Fitting a two-helix binder to an HxlR-type protein

This site asks a binder to handle several kinds of chemistry at once. Positively charged side chains surround a phenylalanine, a proline and a pair of asparagines, and nearby a histidine leads into a glycine-rich loop. A binder has to cover this mixed surface while compensating the polar groups for the water they lose.

The target is an HTH hxlR-type domain-containing protein from Comamonadaceae: MSTKENAAVSQLLALLEARYALRVLWALRDGHAQTFRLLQDSVGSITPNTLNTRIKELREAGLVSHGGDGYSLTASGQDLLKRLSDLQAFAGKWQLGQVKKAAAPAPAAPSSSSPSAPSSSSSPGAPPSPPPAASSPSSPVPPLDTGN

The starting design is an 82-residue minibinder: SLKERLKELKKEEKEYKKMIDELYDILDDIEERIEEKIEESGPGGTKALEEDRRYQTAILLEKHDEEDAVWKEIAEVEAALQ

The two are predicted to dock like this:
Amino acid sequence: MSTKENAAVSQLLALLEARYALRVLWALRDGHAQTFRLLQDSVGSITPNTLNTRIKELREAGLVSHGGDGYSLTASGQDLLKRLSDLQAFAGKWQLGQVKKAAAPAPAAPSSSSPSAPSSSSSPGAPPSPPPAASSPSSPVPPLDTGN
Amino acid sequence: SLKERLKELKKEEKEYKKMIDELYDILDDIEERIEEKIEESGPGGTKALEEDRRYQTAILLEKHDEEDAVWKEIAEVEAALQ
Repeated sequence: MSTKENAAVSQLLALLEARYALRVLWALRDGHAQTFRLLQDSVGSITPNTLNTRIKELREAGLVSHGGDGYSLTASGQDLLKRLSDLQAFAGKWQLGQVKKAAAPAPAAPSSSSPSAPSSSSSPGAPPSPPPAASSPSSPVPPLDTGN
Repeated sequence: SLKERLKELKKEEKEYKKMIDELYDILDDIEERIEEKIEESGPGGTKALEEDRRYQTAILLEKHDEEDAVWKEIAEVEAALQ
């Protein structure tokens, strides 16, 4: 019962924990197929060897397929990404909470520590990314909401 | 015939997949040799291996481009057969 479900979740987590695995899936989230080179560029800072290995693993797991216009998500891969669809909203809200925690009293505007974490990685050509701040949800490009 | 062409293209794709796998094996070996060289003599002695790595990587990327083109032709023939 739950033992088999735990084993399946464990297997999926192991796949997704591999470096760049989630980034490969995320790069394909809009449903457009990408050739190997385009996918390498979309993921960024990934060697061909690492990308090839991740693609093989994701294909074996039934999440990615290779078609006429390149690599794309399978129906299962799309379903997985749909279940992660709230990740963007969560990340923005989570990041805002981190900024308030680091800033002065609550009423202060979170202006100064503009998300610098993303830019801290000085060399995009550098190897894999031990996440530099690891901690930072670091989307330097969030057209961060000004929504209030 | 389109069916015969499709069979030839799928065979060709398998040949590209084999070549690409072999190139990755070569690159894995080069990486191991680079790491061994660094452990033995420090990072200064790896220039020739790094040049070979760049050469093999360029070939690898060309083969990926060619395999992607074969996949595109497969898809076009399959659509014509539908």

Nothing here comes from a binding experiment, and every structure and outcome is computed. In each round, a script makes two mutations in the binder, working from the best design so far.

We begin with Asp65Leu and Asp68His, on the binder's second helix. Asp65 forms a salt bridge with target Arg37, while Asp68 rests against target Thr35 and hydrogen-bonds to the target's His66 and Phe36 backbone. What is the expected change in affinity? A large decrease. The variant cannot be placed on the target with confidence, perhaps because two polar anchors go at once.

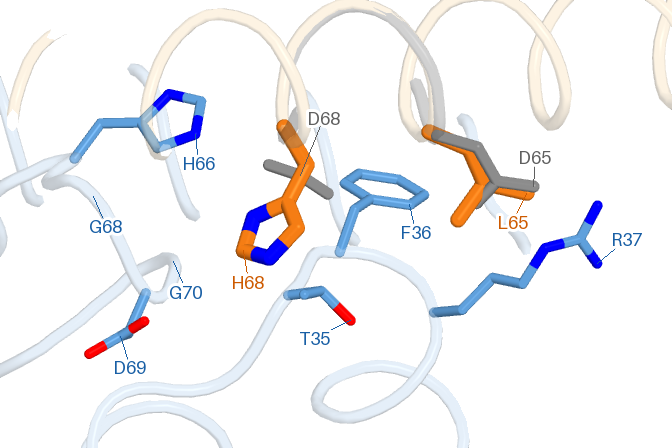
Asp65Leu and Asp68His are laid onto the earlier pose near target Phe36, Arg37 and His66, with old side chains gray, new ones orange and target residues blue. Throughout, dashed lines are the polar contacts of just the one model drawn; the text follows the consensus of the predictions, so the two can differ.

Next come Lys17Leu and Asp65His. Lys17, on the first helix, sits near the like charge of target Arg59, and Asp65 pairs with target Arg37. Does this version bind better? No, predicted binding is far worse, and no reliable pose emerges. Any relief from repulsion is probably outweighed by losing the acid at 65.

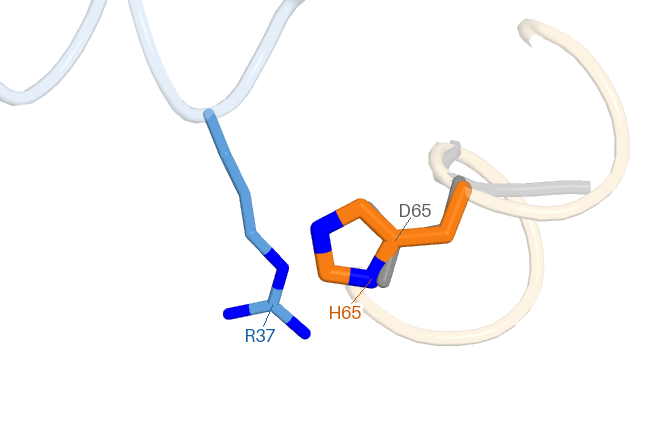
Asp65His is laid onto the earlier pose beside target Arg37.

Asp65Asn swaps that same acid for a similarly sized amide, and Ala75Tyr enlarges a residue that grazes target Gly68. Is binding worse or better? Much worse, by prediction, with no dependable placement. The missing charge is a plausible cause, though tyrosine could also crowd the loop.

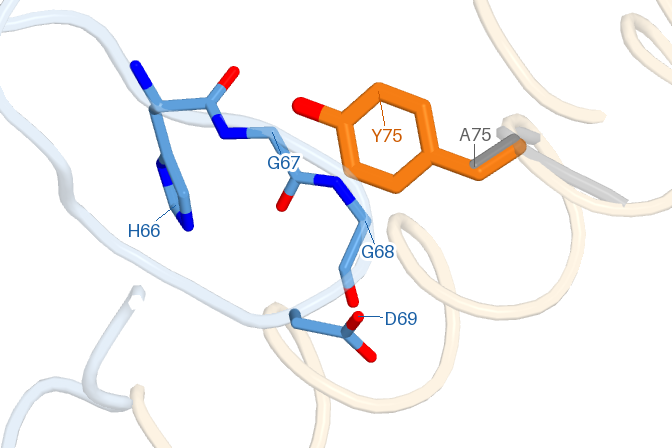
Ala75Tyr is overlaid on the earlier pose near target His66 through Asp69.

Lys17Glu reverses the charge near target Arg59, and Lys72His changes a second-helix residue that only brushes target Gly68. Where does this variant stand against the best design so far? Ahead in predicted binding, so both mutations carry forward. Glu17 forms a salt bridge with Arg59, while His72 settles against Gly68 and hydrogen-bonds to its backbone. Turning repulsion into attraction and gripping the loop could each contribute.

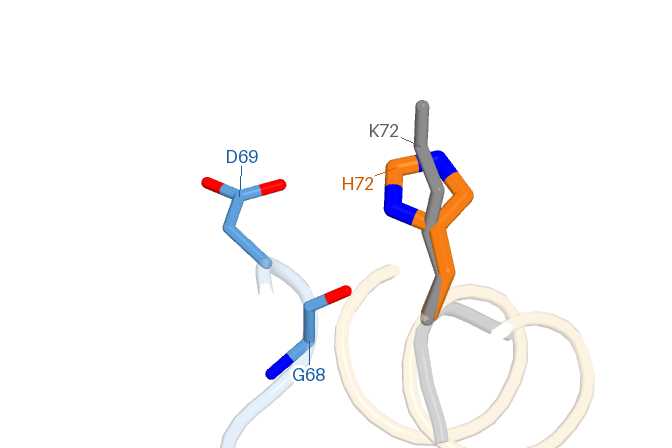
Lys72His appears beside target Gly68 and Asp69, with the old binder laid onto the new pose.

Glu22Arg and Tyr24Met both alter the first helix. Glu22 has no lasting target contact, while Tyr24 lies against target Pro48, Asn49 and Asn52 and hydrogen-bonds to the proline's backbone. Does the pair hurt binding? No, it is predicted to help greatly, and both mutations stay.

Arg22 makes no steady contact either, and Met24 touches just the two asparagines. Binder Asp28 loses its hydrogen bond to target Asn49, but binder Thr57 and Leu60 now reach target Pro48, and binder His64 hydrogen-bonds to target Asn52. The slimmer, flexible methionine may let the second helix settle closer.

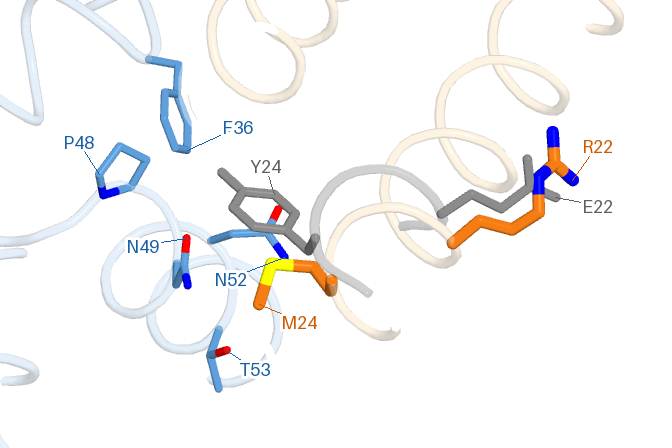
Tyr24Met and Glu22Arg are shown with target Pro48, Asn49 and Asn52.

Glu15Ala and Glu51Ala remove one acid from each helix, neither in steady contact with the target. Is affinity likely to rise or fall? Neither, as it is predicted to hold about level. The alanines also stay off the interface, which probably explains the result, and they are not kept.

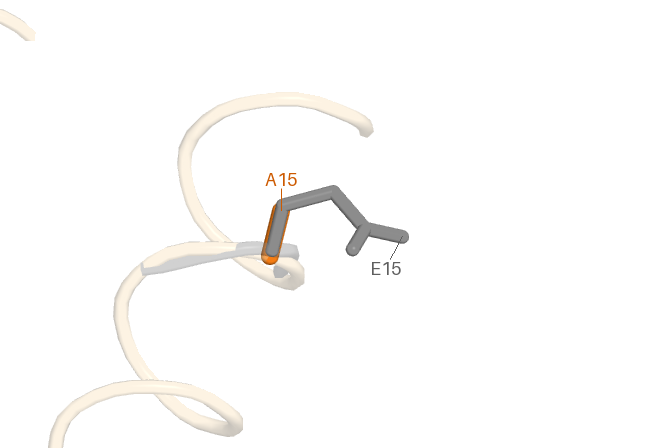
Glu15Ala is shown in an overlay, with no target residue close enough to draw.

Leu27Phe changes a first-helix residue resting on target Asn49. Trp71Thr replaces a second-helix ring that covers target His66 and Gly67 and hydrogen-bonds to the histidine. What should happen to affinity? It is predicted to fall. In a shifted pose, Phe27 still meets Asn49, and binder Thr57 gains a hydrogen bond to it. Thr71 touches His66 but bonds to the Gly67 backbone instead, possibly a poor exchange for tryptophan's broad ring.

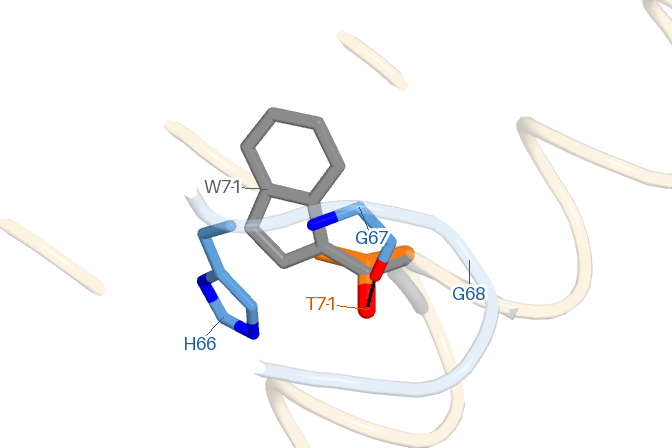
Trp71Thr is shown in an overlay with target His66, Gly67 and Gly68.

Now Glu15Ala, away from the interface, comes with Met24Tyr, which replaces the methionine against target Asn49 and Asn52. Does binding improve? No, it is computed to weaken. Tyr24 regains its bond to the target's Pro48 backbone, as does binder Asp28 to Asn49. But the pose moves, separating binder Thr57 from Pro48 and breaking the bond from binder His64 to Asn52. Since Glu15Ala was part of a neutral pair, tyrosine is the likely cause. A residue can add contacts of its own while costing its neighbours theirs.

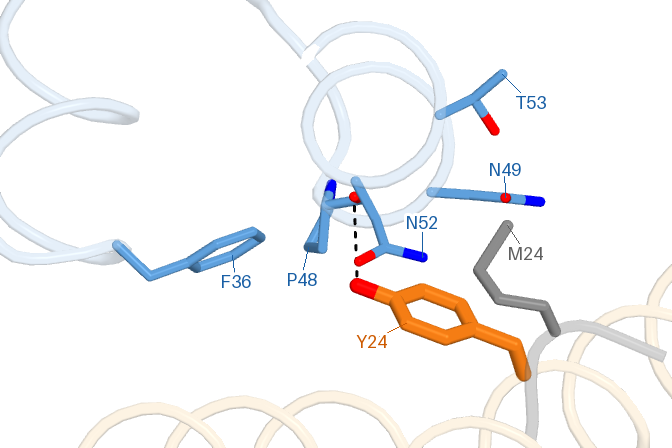
Met24Tyr is shown among target Phe36, Pro48, Asn49 and Asn52.

Lys18Arg and Ile59Leu exchange residues, one on each helix, that have no regular target partner. Is binding better or worse? About the same in the prediction, and neither is kept. Both preserve their chemistry and remain out of steady contact, so the target presumably sees little difference.

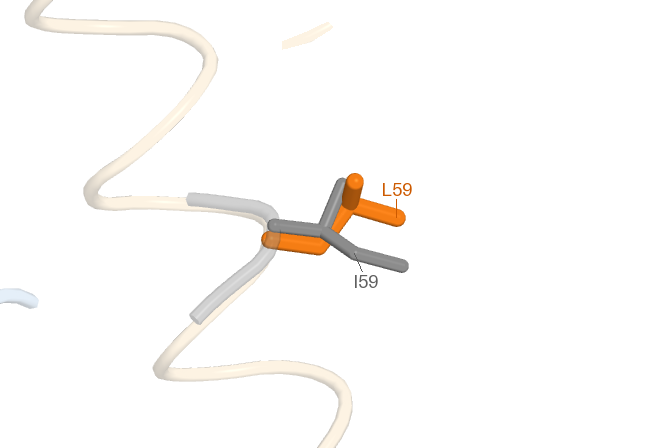
Ile59Leu is shown with no target residue in drawing range.

Asp68Tyr and Trp71Leu replace both binder residues that hydrogen-bond to target His66. Where does that leave the variant? Far behind the best design so far in modelled binding. Tyr68 leans on target Thr35 and Asp69, and Leu71 still touches His66. The hydrogen bonds to His66 and the target's Phe36 backbone are gone, suggesting that packing alone is insufficient here.

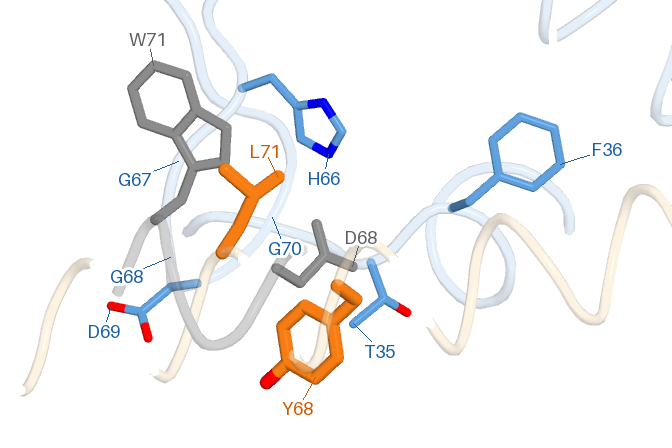
Asp68Tyr and Trp71Leu are shown with target Thr35, Phe36, His66 and Asp69.

Leu60Met and Leu61Val change the middle of the second helix. Both leucines touch target Pro48, and Leu61 also meets target Phe36 and Arg37. Does binding suffer? Yes, it is predicted to drop. Met60 keeps the proline contact and binder Asp28 regains its bond to target Asn49, but Val61 no longer reaches Phe36. Valine may be too short to cover this hydrophobic patch.

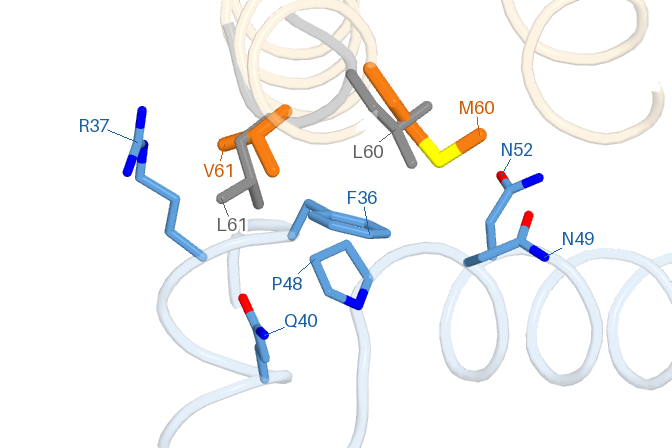
Leu60Met and Leu61Val are shown with target Phe36, Arg37 and Pro48.

Leu61Lys changes the same leucine, and Asp68His replaces the acid bonded to the target's His66 and Phe36 backbone. Should we expect affinity to be gained or lost? Lost, by a wide margin. There is no trustworthy pose to inspect, but lysine would bring positive charge to a greasy patch beside target Arg37, possibly compounding the loss of aspartate.

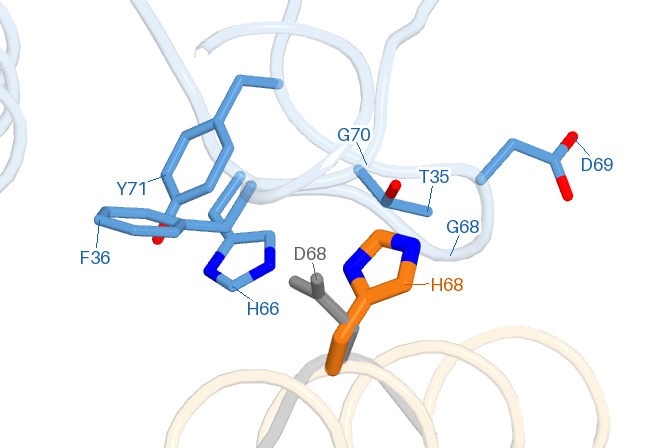
Asp68His is laid onto the earlier pose near target Thr35, Phe36 and His66.

Asp65Phe replaces the partner of target Arg37, while Ala75Asp adds an acid at the fringe of target Gly68. How is affinity expected to change? It falls steeply, and the binder's placement becomes uncertain. Every replacement of Asp65 has now accompanied a large loss, which points to its salt bridge, although none was made alone.

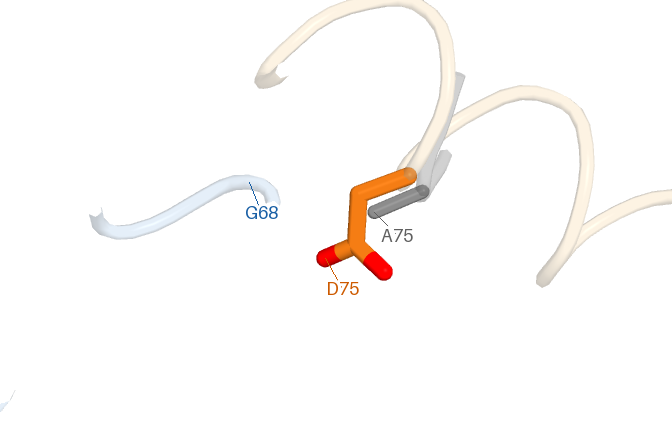
Ala75Asp is shown beside target Gly68.

Ile20Thr alters a first-helix residue that skims target Asn52, and Asp68His again changes the partner of target Thr35, Phe36 and His66. Does this strengthen binding? No, the prediction is much weaker. Thr20 has no steady contact, and His68 keeps the Phe36 backbone bond but lacks the one to His66. As the pose shifts, binder Glu67 leaves His66 and binder Glu13 bonds to it. New contacts, including His68 against target Tyr71, apparently cannot replace aspartate's compact fit.

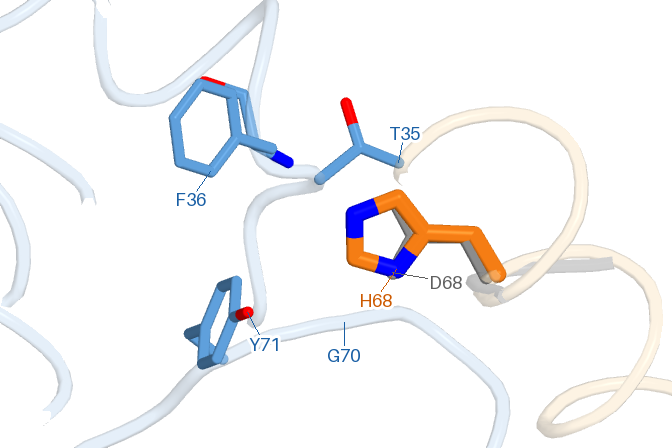
Asp68His is shown in an overlay with target Thr35, Phe36, Gly70 and Tyr71.

Ile20Phe enlarges the residue skimming target Asn52, and His72Glu replaces the one bonded to the target's Gly68 backbone. Is binding worse or better? Worse, as modelled. The pose shifts, and both new residues only graze their partners. Glutamate normally cannot donate a hydrogen bond as histidine can, which may loosen the hold on the loop.

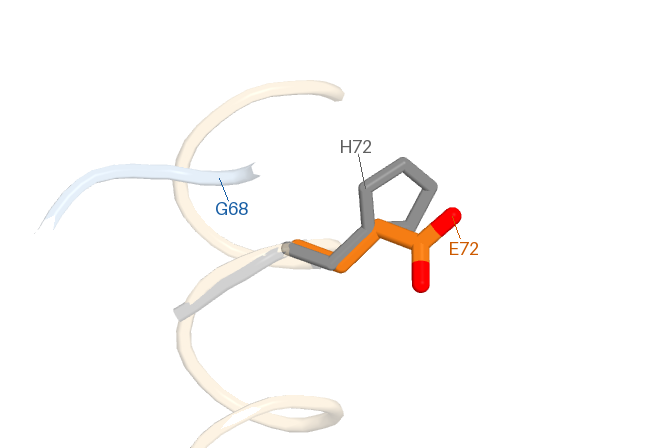
His72Glu is shown in an overlay beside target Gly68.

Met24Tyr and Thr57Tyr put rings at positions touching the target's asparagine pair and Pro48, respectively. How does this compare with the best design so far? It is predicted to trail far behind. Both tyrosines reach Pro48, but the binder shifts, and its Leu60, His64 and Glu67 lose their respective contacts with target Pro48, Asn52 and His66. The added bulk probably displaces the second helix.

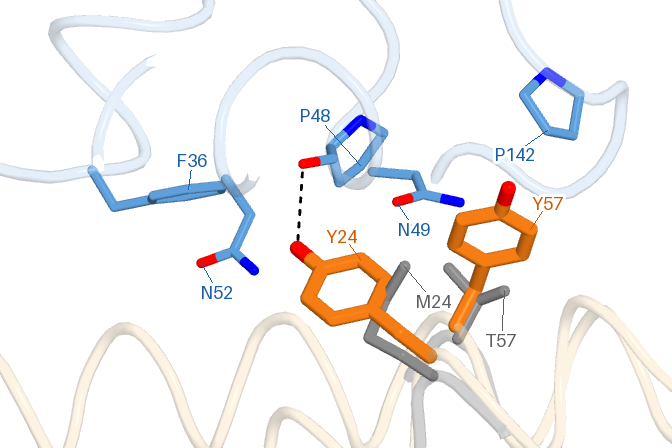
Met24Tyr and Thr57Tyr are shown in an overlay with target Pro48, Asn49 and Asn52.

Leu60Phe enlarges a residue on target Pro48, and Trp71Ile shrinks the one over target His66 and Gly67. Is there a cost to binding? Yes, a large predicted one. In a shifted pose, Phe60 spreads across target Phe36, Pro48, Asn49 and Asn52, while Ile71 keeps its neighbours but cannot hydrogen-bond to His66. That lost bond, crowding by phenylalanine, or both may be responsible.

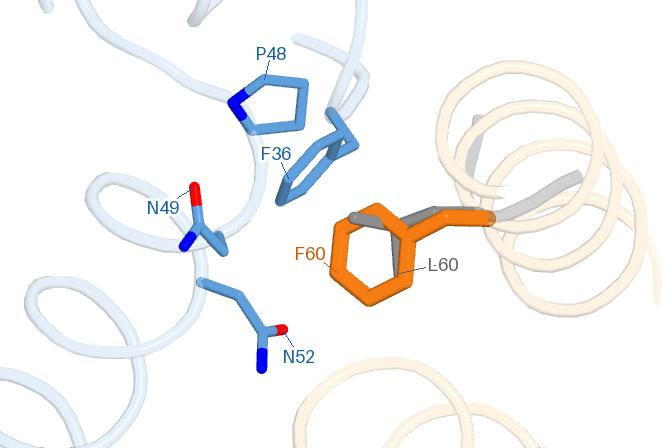
Leu60Phe is shown in an overlay with target Phe36, Pro48, Asn49 and Asn52.

The best design overall carries Lys17Glu, Glu22Arg, Tyr24Met and Lys72His. It has a confidently modelled interface and is predicted to bind far better than the start.

Its sequence is: SLKERLKELKKEEKEYEKMIDRLMDILDDIEERIEEKIEESGPGGTKALEEDRRYQTAILLEKHDEEDAVWHEIAEVEAALQ

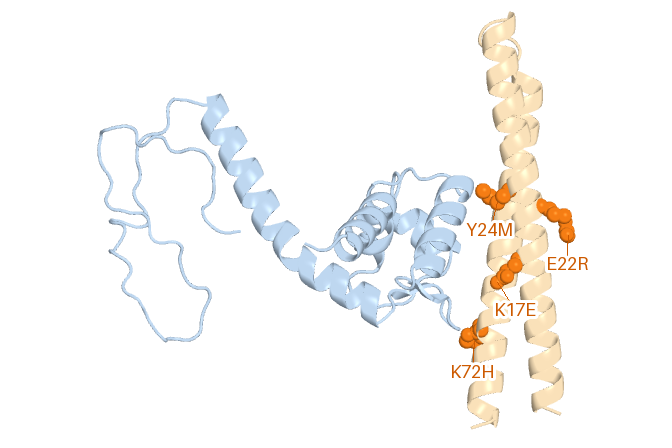
The final complex shows the target in pale blue and the binder in pale orange, with side chains that differ from the start as orange spheres.

The predictions favor a binder whose second helix carries most of the interface. It offers Asp65 to target Arg37, Asp68 to the target's His66 and Phe36 backbone, and leucines at 60 and 61 to the patch around target Phe36 and Pro48. Toward the target's loop, rings that can hydrogen-bond are preferred, with binder Trp71 on His66 and binder His72 on Gly68. Because mutations came in pairs, these individual roles remain inferences.

On the first helix, the predictions favor flexible methionine at 24 and acids facing the target's positive charges. Binder Asp21, never mutated, pairs with target Lys56. Binder Glu17 avoids repelling target Arg59, although their salt bridge is not among the final design's contacts. The changes to avoid are replacing the aspartates at 65 and 68, shrinking Trp71, shortening or charging Leu61, and crowding target Pro48 with aromatic rings at binder positions 24, 57 or 60.